Designing an antibody against a bacterial lysozyme inhibitor

The target was the membrane-bound lysozyme inhibitor of c-type lysozyme from Pseudomonadota, possibly a single domain of it.

Target sequence: MRQMRQSRARSEGGAALLWALTLVTAGPSVAAAPWPFEGVWDCEVGTFTFTGSDYDSGEAPMPIVDIAPEGDTFTLTFEDDYQLSLAMNPDGTMTWFSPVSGDSFLCRRTP

Starting antibody Fv, numbered sequentially along each chain: VH: EVQLQQSGPELVKPGASVKMSCKASGYPFSDYDMHWVKQKPGQGLEWIGYIFPLNGKTKYNEKFKGKATLTSDKSSSTAYMELSSLTSEDSAVYYCARGTRMKYWGQGTLVTVSA VL: DIVMTQSPATLSVTPGDRVSLSCRASQSIDNYLHWYRQKSHESPRLLIKYASTLLSGIPSRFSGSGSGSDFTLSINSVEPEDVGVYYCQNPGYDPLTFGSGTKLEIK

This is the structural model for those sequences.
């Protein structure tokens, strides 16, 4: 039973790891999961697309400068300090809100 | 590069209306609110209101309700302001400025109301 | 409406002088205060956002301070190109309002 021996033989584990483990770190370092708001959404006035780096309301992509999560709400900042607030709702919809204009849209993820 | 190009000067009579334009380029026009600001000669700046082109929603300074009407055309990336029932108090330079922080301004449209 | 009061109305200085321009809001606006400079025959240019943050490309001789209702724009060594009218702005509380301006001129 070679399993637990490892704890006591930490020195052995370290030494044995020199070459094999570097290859094994190909184990899927769990890539960071996409943000909950990523995807294609039907947002009343149009189709909005969010990636980890861009927001597109149908005209052209806007690079996201910063993402500030707070619970299920995400504040996205763009060029010239423009901001959007995205709230993930329990039913799988998302509330899109502009703190600048005060407008909001209910968004539904598209298939 | 972000640019806001406004329409040329207007010489108009009292009681008339005037409609001016602000053509945007270099950014997604529909995603930023467009503000309008009045400046009488030798005087300060006065906020008129904004339009959000994505849904056409507007907000007005109460002082300019009934005086100014804000519209936009997404297909031409152009915002418009119409001033109605003109009086000499409406003689000013009018600027468009892209929200949120009004970093980008048009060159201004001079309106002169003269009998 | 939030009234933005600027003082002095006119400030005449010699190049190299340190100057301070005052802006007072009639009620607290936290740090929601922007500063603009308008040169003759030009549109306003945003210099400082949120009371103290310089925009990219604005010389470091400019600085902003204050919060609540009392704000200051400072130029630590005035240059001839700084001539113009300086406006403070309430950019967030409805209706948006500007101060009356401070004209900076060279003696």
């Amino acid at each position: 039973m070679r399993q637990m021996r490892q704890s006591r033989a930490r020195s052995e584990g370290g030494a044995a790891l020199l070459w094999a483990l570097t290859l094994v770190t190909a184990g899927p370092s769990v890539a960071a999961a996409p943000w909950p708001f990523e995807g294609v959404w039907d947002c009343e006035v149009g189709t909005f697309t969010f990636t980890g780096s861009d927001y597109d309301s149908g005209e052209a992509p806007m690079p996201i400068v910063d993402i500030a999560p707070e619970g299920d709400t995400f504040t996205l900042t763009f060029e010239d300090d423009y901001q959007l607030s995205l709230a993930m709702n329990p039913d799988g919809t998302m509330t899109w809100f502009s703190p600048v204009s005060g407008d909001s849209f209910l968004c539904r993820r598209t298939p | 590069e972000v640019q806001l190009q406004q329409s040329g000067p207007e010489l108009v009579k009292p009681g008339a209306s005037v409609k001016m334009s602000c053509k945007a380029s270099g950014y997604p026009f529909s995603d930023y609110d467009m503000h309008w600001v009045k400046q009488k000669p030798g005087q300060g700046l006065e906020w008129i209101g904004y339009i959000f082109p994505l849904n056409g929603k507007t907000k007005y300074n109460e002082k300019f309700k009934g005086k100014a009407t804000l519209t936009s055309d997404k297909s031409s990336s152009t915002a418009y302001m119409e001033l109605s029932s003109l009086t000499s108090e409406d003689s000013a330079v009018y600027y468009c400025a892209r929200g949120t922080r009004m970093k980008y301004w048009g060159q201004g449209t001079l309106v002169t109301v003269s009998a | 409406d939030i009234v933005m009061t600027q003082s002095p109305a006119t400030l005449s200085v010699t190049p190299g002088d340190r100057v301070s321009l005052s802006c007072r809001a009639s009620q607290s606006i936290d740090n929601y205060l922007h500063w603009y400079r308008q040169k003759s025959h030009e549109s306003p240019r945003l210099l400082i956002k949120y009371a103290s943050t310089l925009l990219s490309g604005i010389p470091s001789r400019f600085s902003g301070s204050g919060s609540g209702s009392d704000f200051t724009l400072s130029i630590n060594s005035v240059e001839p190109e700084d001539v113009g009218v300086y406006y403070c702005q309430n950019p967030g509380y409805d209706p948006l309002t500007f101060g009356s301006g401070t004209k900076l001129e060279i003696k």

The site on the target spanned strands and loops, combining acidic residues (E59, E79, D80, D81, D103) with hydrophobic ones (V45, F48, M62, W96, V100, F105). All structures and changes in binding were computed, not measured. Below, residues without a chain label belong to the target.

1. The first mutant was heavy-chain D33->L + light-chain Y50->I. The aspartate had rested against V100, and the tyrosine had grazed D81. For this mutant, predicted binding strength shrank greatly. It could not be placed reliably on the target, so its contacts offered no explanation. The starting design was kept.

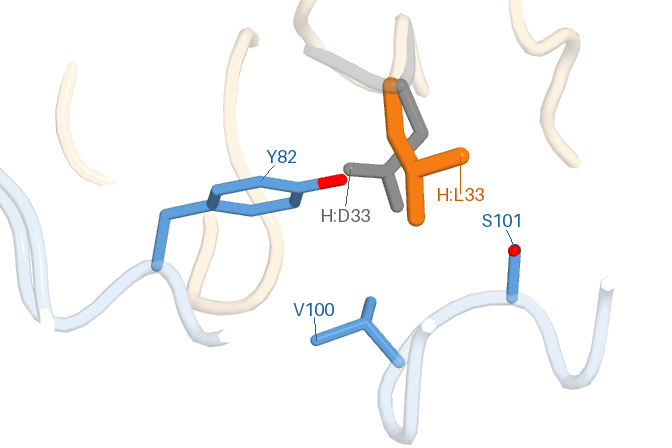
Heavy-chain D33->L, overlaid on the earlier pose near Y82, V100 and S101, with the old side chain gray, the new one orange and target residues blue. Each close-up shows one of several predicted models, with close polar atoms joined by dashes; only those that persist from model to model count as bonds in the text.

2. In heavy-chain N55->S + light-chain G92->K, the CDR-H2 asparagine had hydrogen-bonded to D103 and touched F105, while the CDR-L3 glycine had no lasting contact. Judged against the starting design, the modelled hold was far firmer. The serine kept the D103 bond, and the lysine stayed off the target. A smaller donor may have fitted better, or added positive charge may have suited the acidic site. Both edits were carried forward.

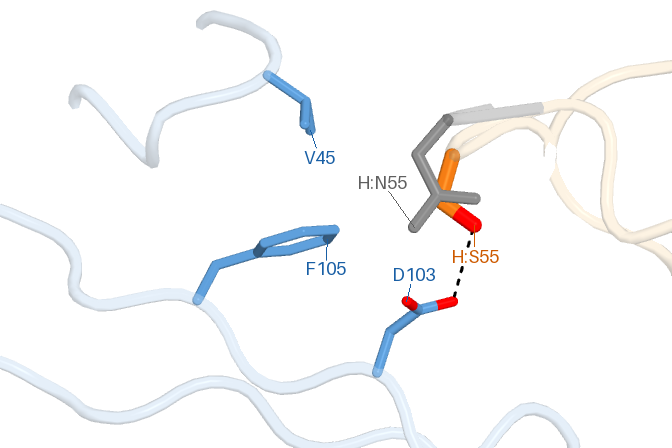
Heavy-chain N55->S with V45, D103 and F105.

3. Heavy-chain D31->R replaced a CDR-H1 aspartate that hydrogen-bonded to S57 and touched M62. Placed in the best design so far, it seemed highly unfavorable to predicted binding and was dropped. No dependable pose emerged; arginine may have been too long for this spot.

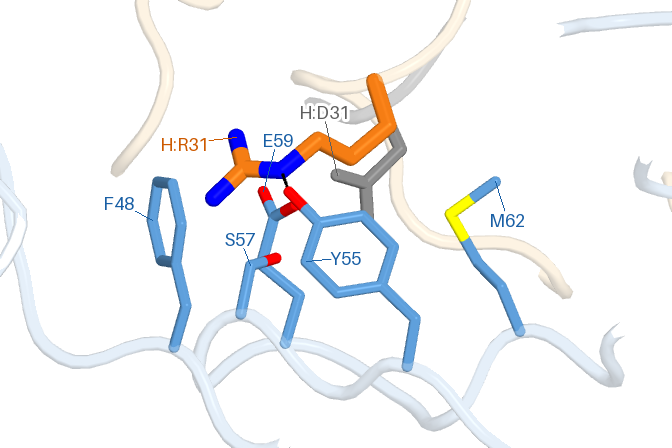
Heavy-chain D31->R with F48, Y55, S57, E59 and M62.

4. In heavy-chain P28->N + R98->H, the proline had lain against A60 and M62, and the CDR-H3 arginine had formed salt bridges with E79 and D80. Once these edits were introduced, the computed interaction weakened, and they were discarded. The asparagine added a hydrogen bond to the A60 backbone, but the shorter, mostly neutral histidine lost the salt bridges, plausibly the greater cost.

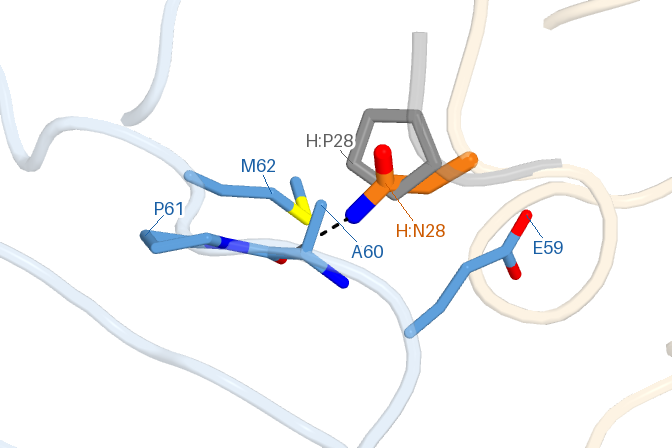
Heavy-chain P28->N with E59, A60, P61 and M62.

5. Heavy-chain D31->E + Y104->D altered the aspartate beside S57 and M62 and a CDR-H3 tyrosine hydrogen-bonded to E79. This mutant was predicted to bind far less strongly than the best design so far, which stood. The glutamate reached Y55, but the new aspartate lost E79 and the pose shifted. Extra negative charge near an acidic patch was a possible cause.

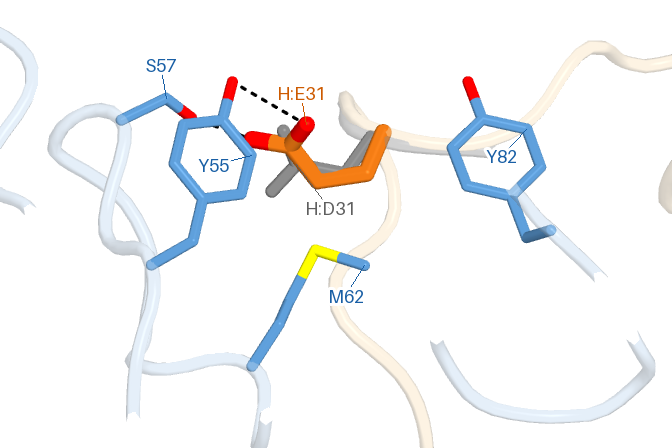
Heavy-chain D31->E with Y55, S57, M62 and Y82.

6. In heavy-chain S30->T + light-chain Y50->L, the serine had hydrogen-bonded to E59 through backbone and side chain, and the tyrosine had brushed D81. Predicted binding strength fell sharply, and neither edit was kept. Threonine preserved the E59 bonds, while leucine made no stable contact and heavy-chain R98 lost its bridge to E79. Losing the tyrosine was a suspect, though the edits were not separated.

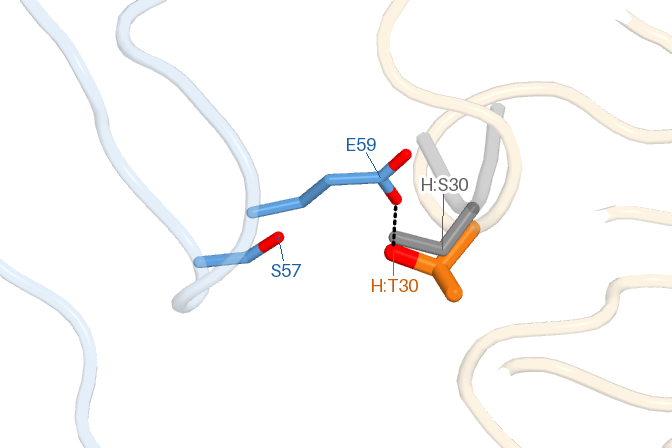
Heavy-chain S30->T with S57 and E59.

7. Heavy-chain R101->T removed a CDR-H3 arginine salt-bridged to D80 and D81. Against the best design so far, the modelled hold was firmer. Threonine bonded to D80 through hydroxyl and backbone, the backbone of heavy-chain T100 joined in, and light-chain Y50 gained a hydrogen bond to D81. The short side chain apparently let the loop settle into bonds worth more than the salt bridges. The edit was carried forward.

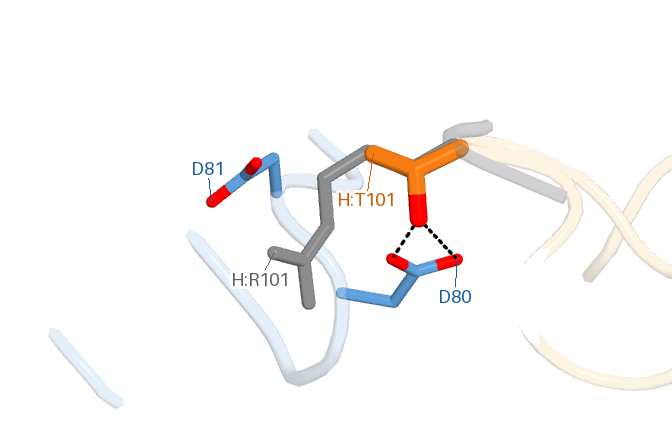
Heavy-chain R101->T with D80 and D81.

8. Light-chain Y50->R replaced the CDR-L2 tyrosine now hydrogen-bonded to D81. It appeared unfavorable to computed binding and was not retained. Arginine formed a salt bridge with D81, but heavy-chain T100 and K103 lost contacts with D80. The flexible side chain may have supported CDR-H3 less well than the ring, as might the earlier isoleucine and leucine.

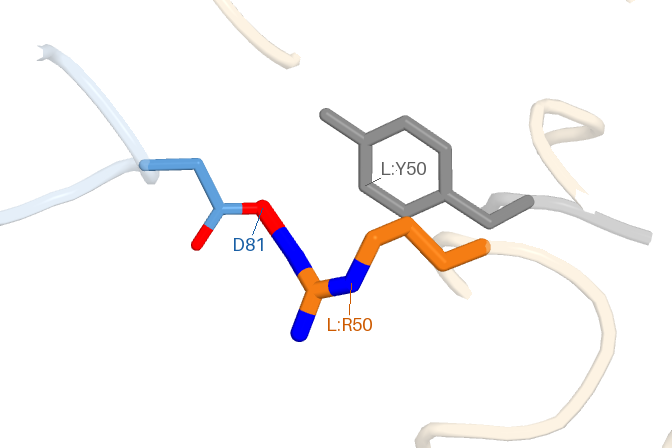
Light-chain Y50->R with D81.

9. Heavy-chain L54->F changed a CDR-H2 leucine nestled against V45, F48 and W96. With this edit, the predicted interaction weakened greatly, so leucine stayed. The ring touched S57 in place of W96, and heavy-chain F52 and K57 lost contact with D103. It was probably too bulky to sit as leucine had.

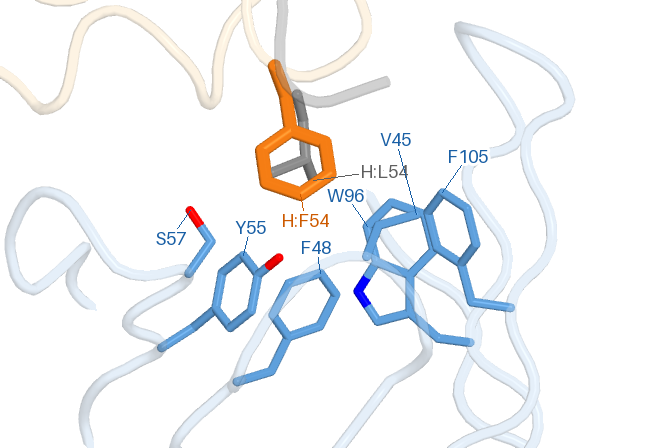
Heavy-chain L54->F with V45, F48, Y55, S57, W96 and F105.

10. Light-chain K49->E reversed the charge of a framework lysine salt-bridged to D81. The mutant was expected to bind much less strongly than the best design so far and was set aside. Glutamate put a like charge beside D81, and the repulsion likely also cost heavy-chain T100 and T101 some of their contacts with D80.

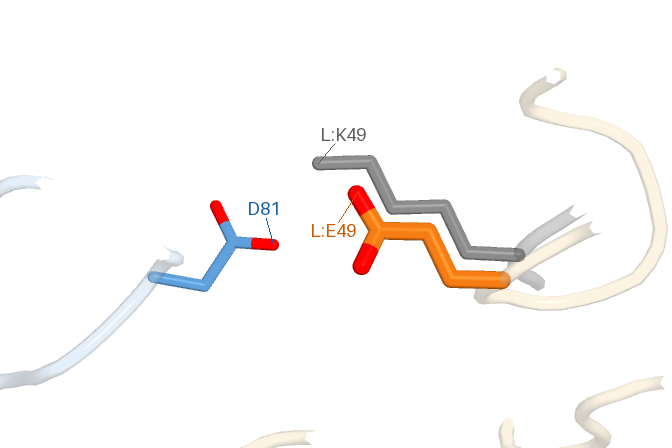
Light-chain K49->E with D81.

11. In heavy-chain D31->N + S55->F, the aspartate had contacted S57 and M62, and the serine had hydrogen-bonded to D103. Modelled binding strength dropped steeply, and both edits were discarded. Asparagine kept the old contacts and added Y55 and Y82. Phenylalanine spread over V45, W96, D103 and F105 but lost the hydrogen bond, while heavy-chain L54 lost V45. Crowding by the ring may have been responsible.

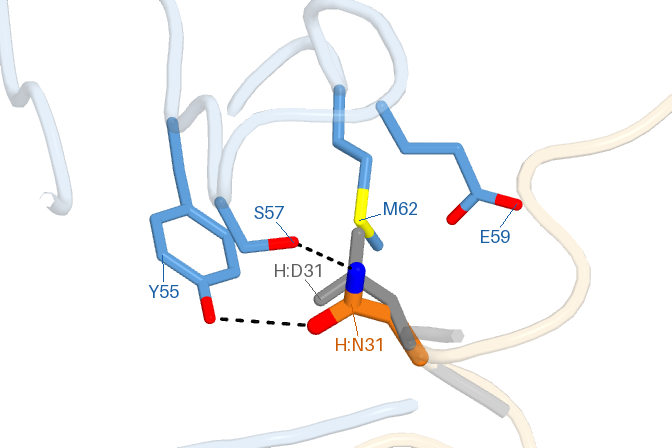
Heavy-chain D31->N with Y55, S57, E59 and M62.

12. Heavy-chain L54->T returned to the leucine against V45, F48 and W96. The computed hold was far looser than that of the best design so far, which remained. Threonine only skimmed V45, F48 and F105. Together with the phenylalanine mutant, this suggested that the patch needed a hydrophobic side chain of about leucine's size and shape.

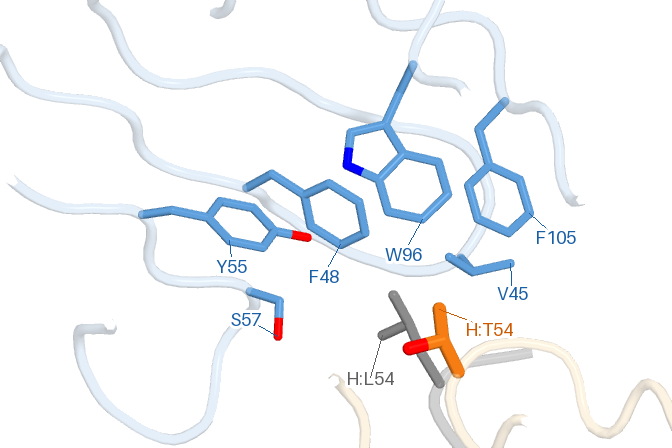
Heavy-chain L54->T with V45, F48, Y55, S57, W96 and F105.

13. Heavy-chain F52->S removed a CDR-H2 ring that lay against Y82, W96, S101 and D103. The edit seemed favorable to predicted binding. Serine hydrogen-bonded to D103, heavy-chain L54 reached F105, and heavy-chain Y32 gained a bond to the E79 side chain. A small hydroxyl probably suited the carboxylate and let its neighbors seat better. This mutant became the best design so far.

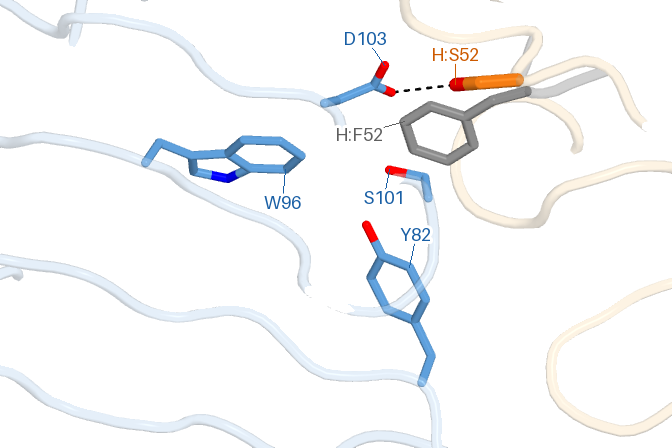
Heavy-chain F52->S with Y82, W96, S101 and D103.

14. Heavy-chain T100->H replaced a CDR-H3 threonine that touched V100, bonded to D80 through its backbone, and hydrogen-bonded to the backbones of D80 and Y82. Once it was introduced, the modelled interaction weakened markedly, and it was dropped. Histidine touched D81 and V100 without those bonds, and light-chain Y50 lost its bond to D81. The ring presumably could not reproduce the hydroxyl's close fit.

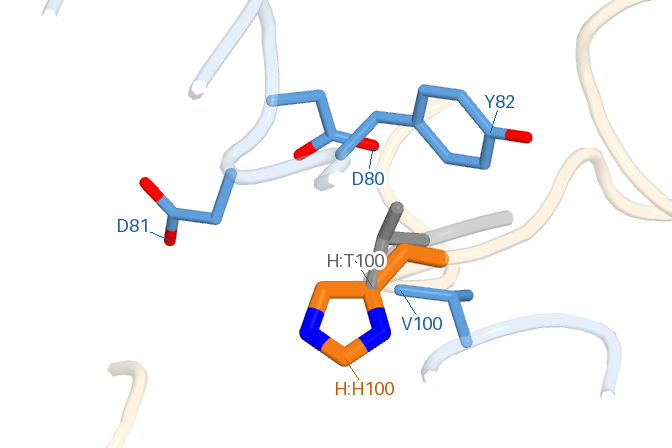
Heavy-chain T100->H with D80, D81, Y82 and V100.

15. Heavy-chain T100->L altered the same threonine, between D80, Y82 and V100. This mutant was predicted to bind less strongly than the best design so far and was not kept. Leucine retained only V100, and heavy-chain K103 lost its salt bridge to E79. Hydrophobic contact apparently could not replace the hydrogen bonds.

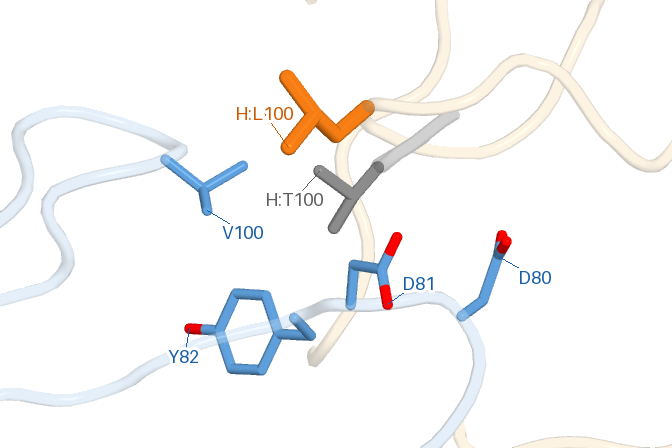
Heavy-chain T100->L with D80, D81, Y82 and V100.

16. Heavy-chain S52->R + T100->I changed the serine bonded to D103 and the threonine bonded to D80 and Y82. Computed binding strength shrank greatly, and the pair was discarded. Arginine gained a salt bridge to D103 and hydrogen bonds to Y82 and S98, while isoleucine merely leaned on Y82 and V100. The missing threonine hydroxyl again fitted the result, though arginine's bulk may have contributed.

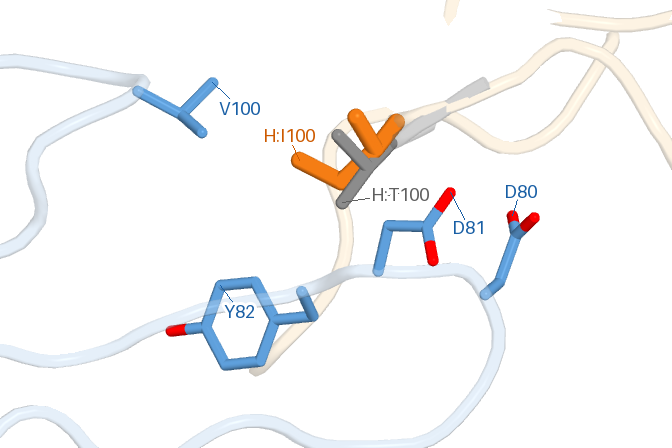
Heavy-chain T100->I with D80, D81, Y82 and V100.

17. Heavy-chain S55->L replaced the serine that hydrogen-bonded to D103 and touched F105. Against the best design so far, the predicted hold was far looser, so serine stayed. Leucine touched both residues but could not bond to D103, and heavy-chain D33 and Y50 lost contacts with S101. As with phenylalanine here, nonpolar bulk seemed a poor partner for the carboxylate.

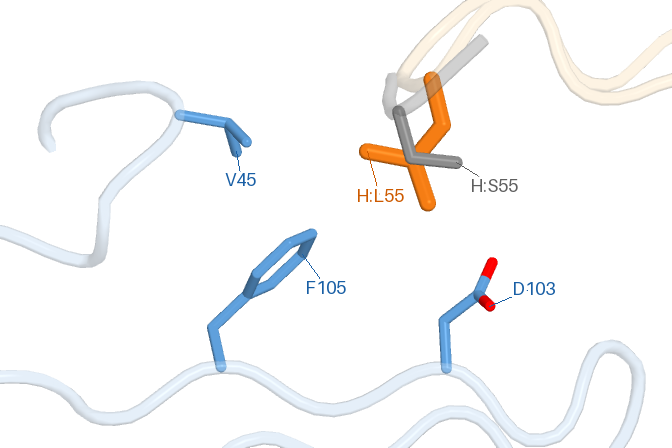
Heavy-chain S55->L with V45, D103 and F105.

18. In heavy-chain Y50->D + light-chain K49->P, the CDR-H2 tyrosine had hydrogen-bonded to the S101 backbone, and the lysine had paired with D81. The edits appeared highly unfavorable to modelled binding and were dropped. Neither new residue held a stable contact. Either loss could have mattered, and both made the binder more negative against an acidic site.

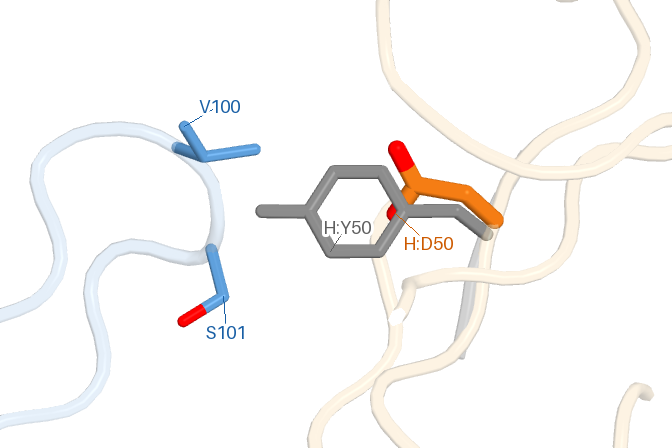
Heavy-chain Y50->D with V100 and S101.

The best design overall was mutant 13, carrying heavy-chain F52->S + N55->S + R101->T and light-chain G92->K. It was predicted to bind far more strongly than the starting design, with a confidently modelled interface.

Final sequence: VH: EVQLQQSGPELVKPGASVKMSCKASGYPFSDYDMHWVKQKPGQGLEWIGYISPLSGKTKYNEKFKGKATLTSDKSSSTAYMELSSLTSEDSAVYYCARGTTMKYWGQGTLVTVSA VL: DIVMTQSPATLSVTPGDRVSLSCRASQSIDNYLHWYRQKSHESPRLLIKYASTLLSGIPSRFSGSGSGSDFTLSINSVEPEDVGVYYCQNPKYDPLTFGSGTKLEIK

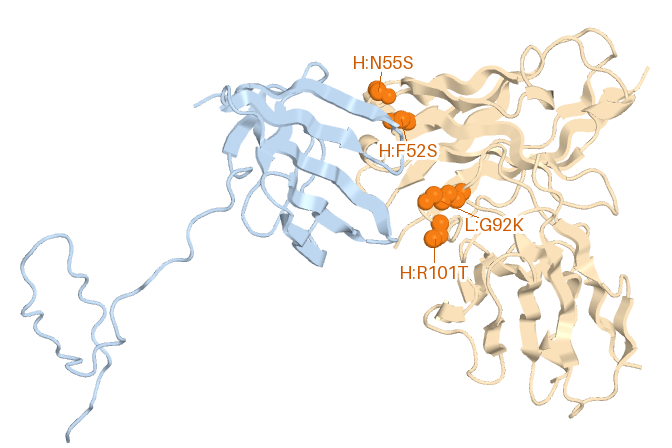
The whole final complex, with the target pale blue, the binder pale orange and side chains that differ from the start as orange spheres.

For this target, the predictions favored short hydroxyl side chains at close polar contacts: heavy-chain S52 and S55 against D103, and heavy-chain T100 and T101 against D80 and the nearby backbone. They favored leucine at heavy-chain 54 for the patch of V45, F48, W96 and F105. Around E79, D80 and D81, they favored keeping the positive charges of heavy-chain R98 and light-chain K49, along with light-chain Y50; heavy-chain K103 also paired with E79 but was never varied. Heavy-chain residues 28 to 32 held S57, E59, M62 and Y82, and no mutant replacing heavy-chain D31 improved on it.

The predictions disfavored new negative charge near the acidic patch, large or nonpolar replacements at heavy-chain 55 and 100, and either a bulkier ring or a small polar residue at heavy-chain 54. An added salt bridge was not enough by itself: at heavy-chain 101 and light-chain 50, the predictions preferred a well-placed neutral hydrogen-bond donor to arginine.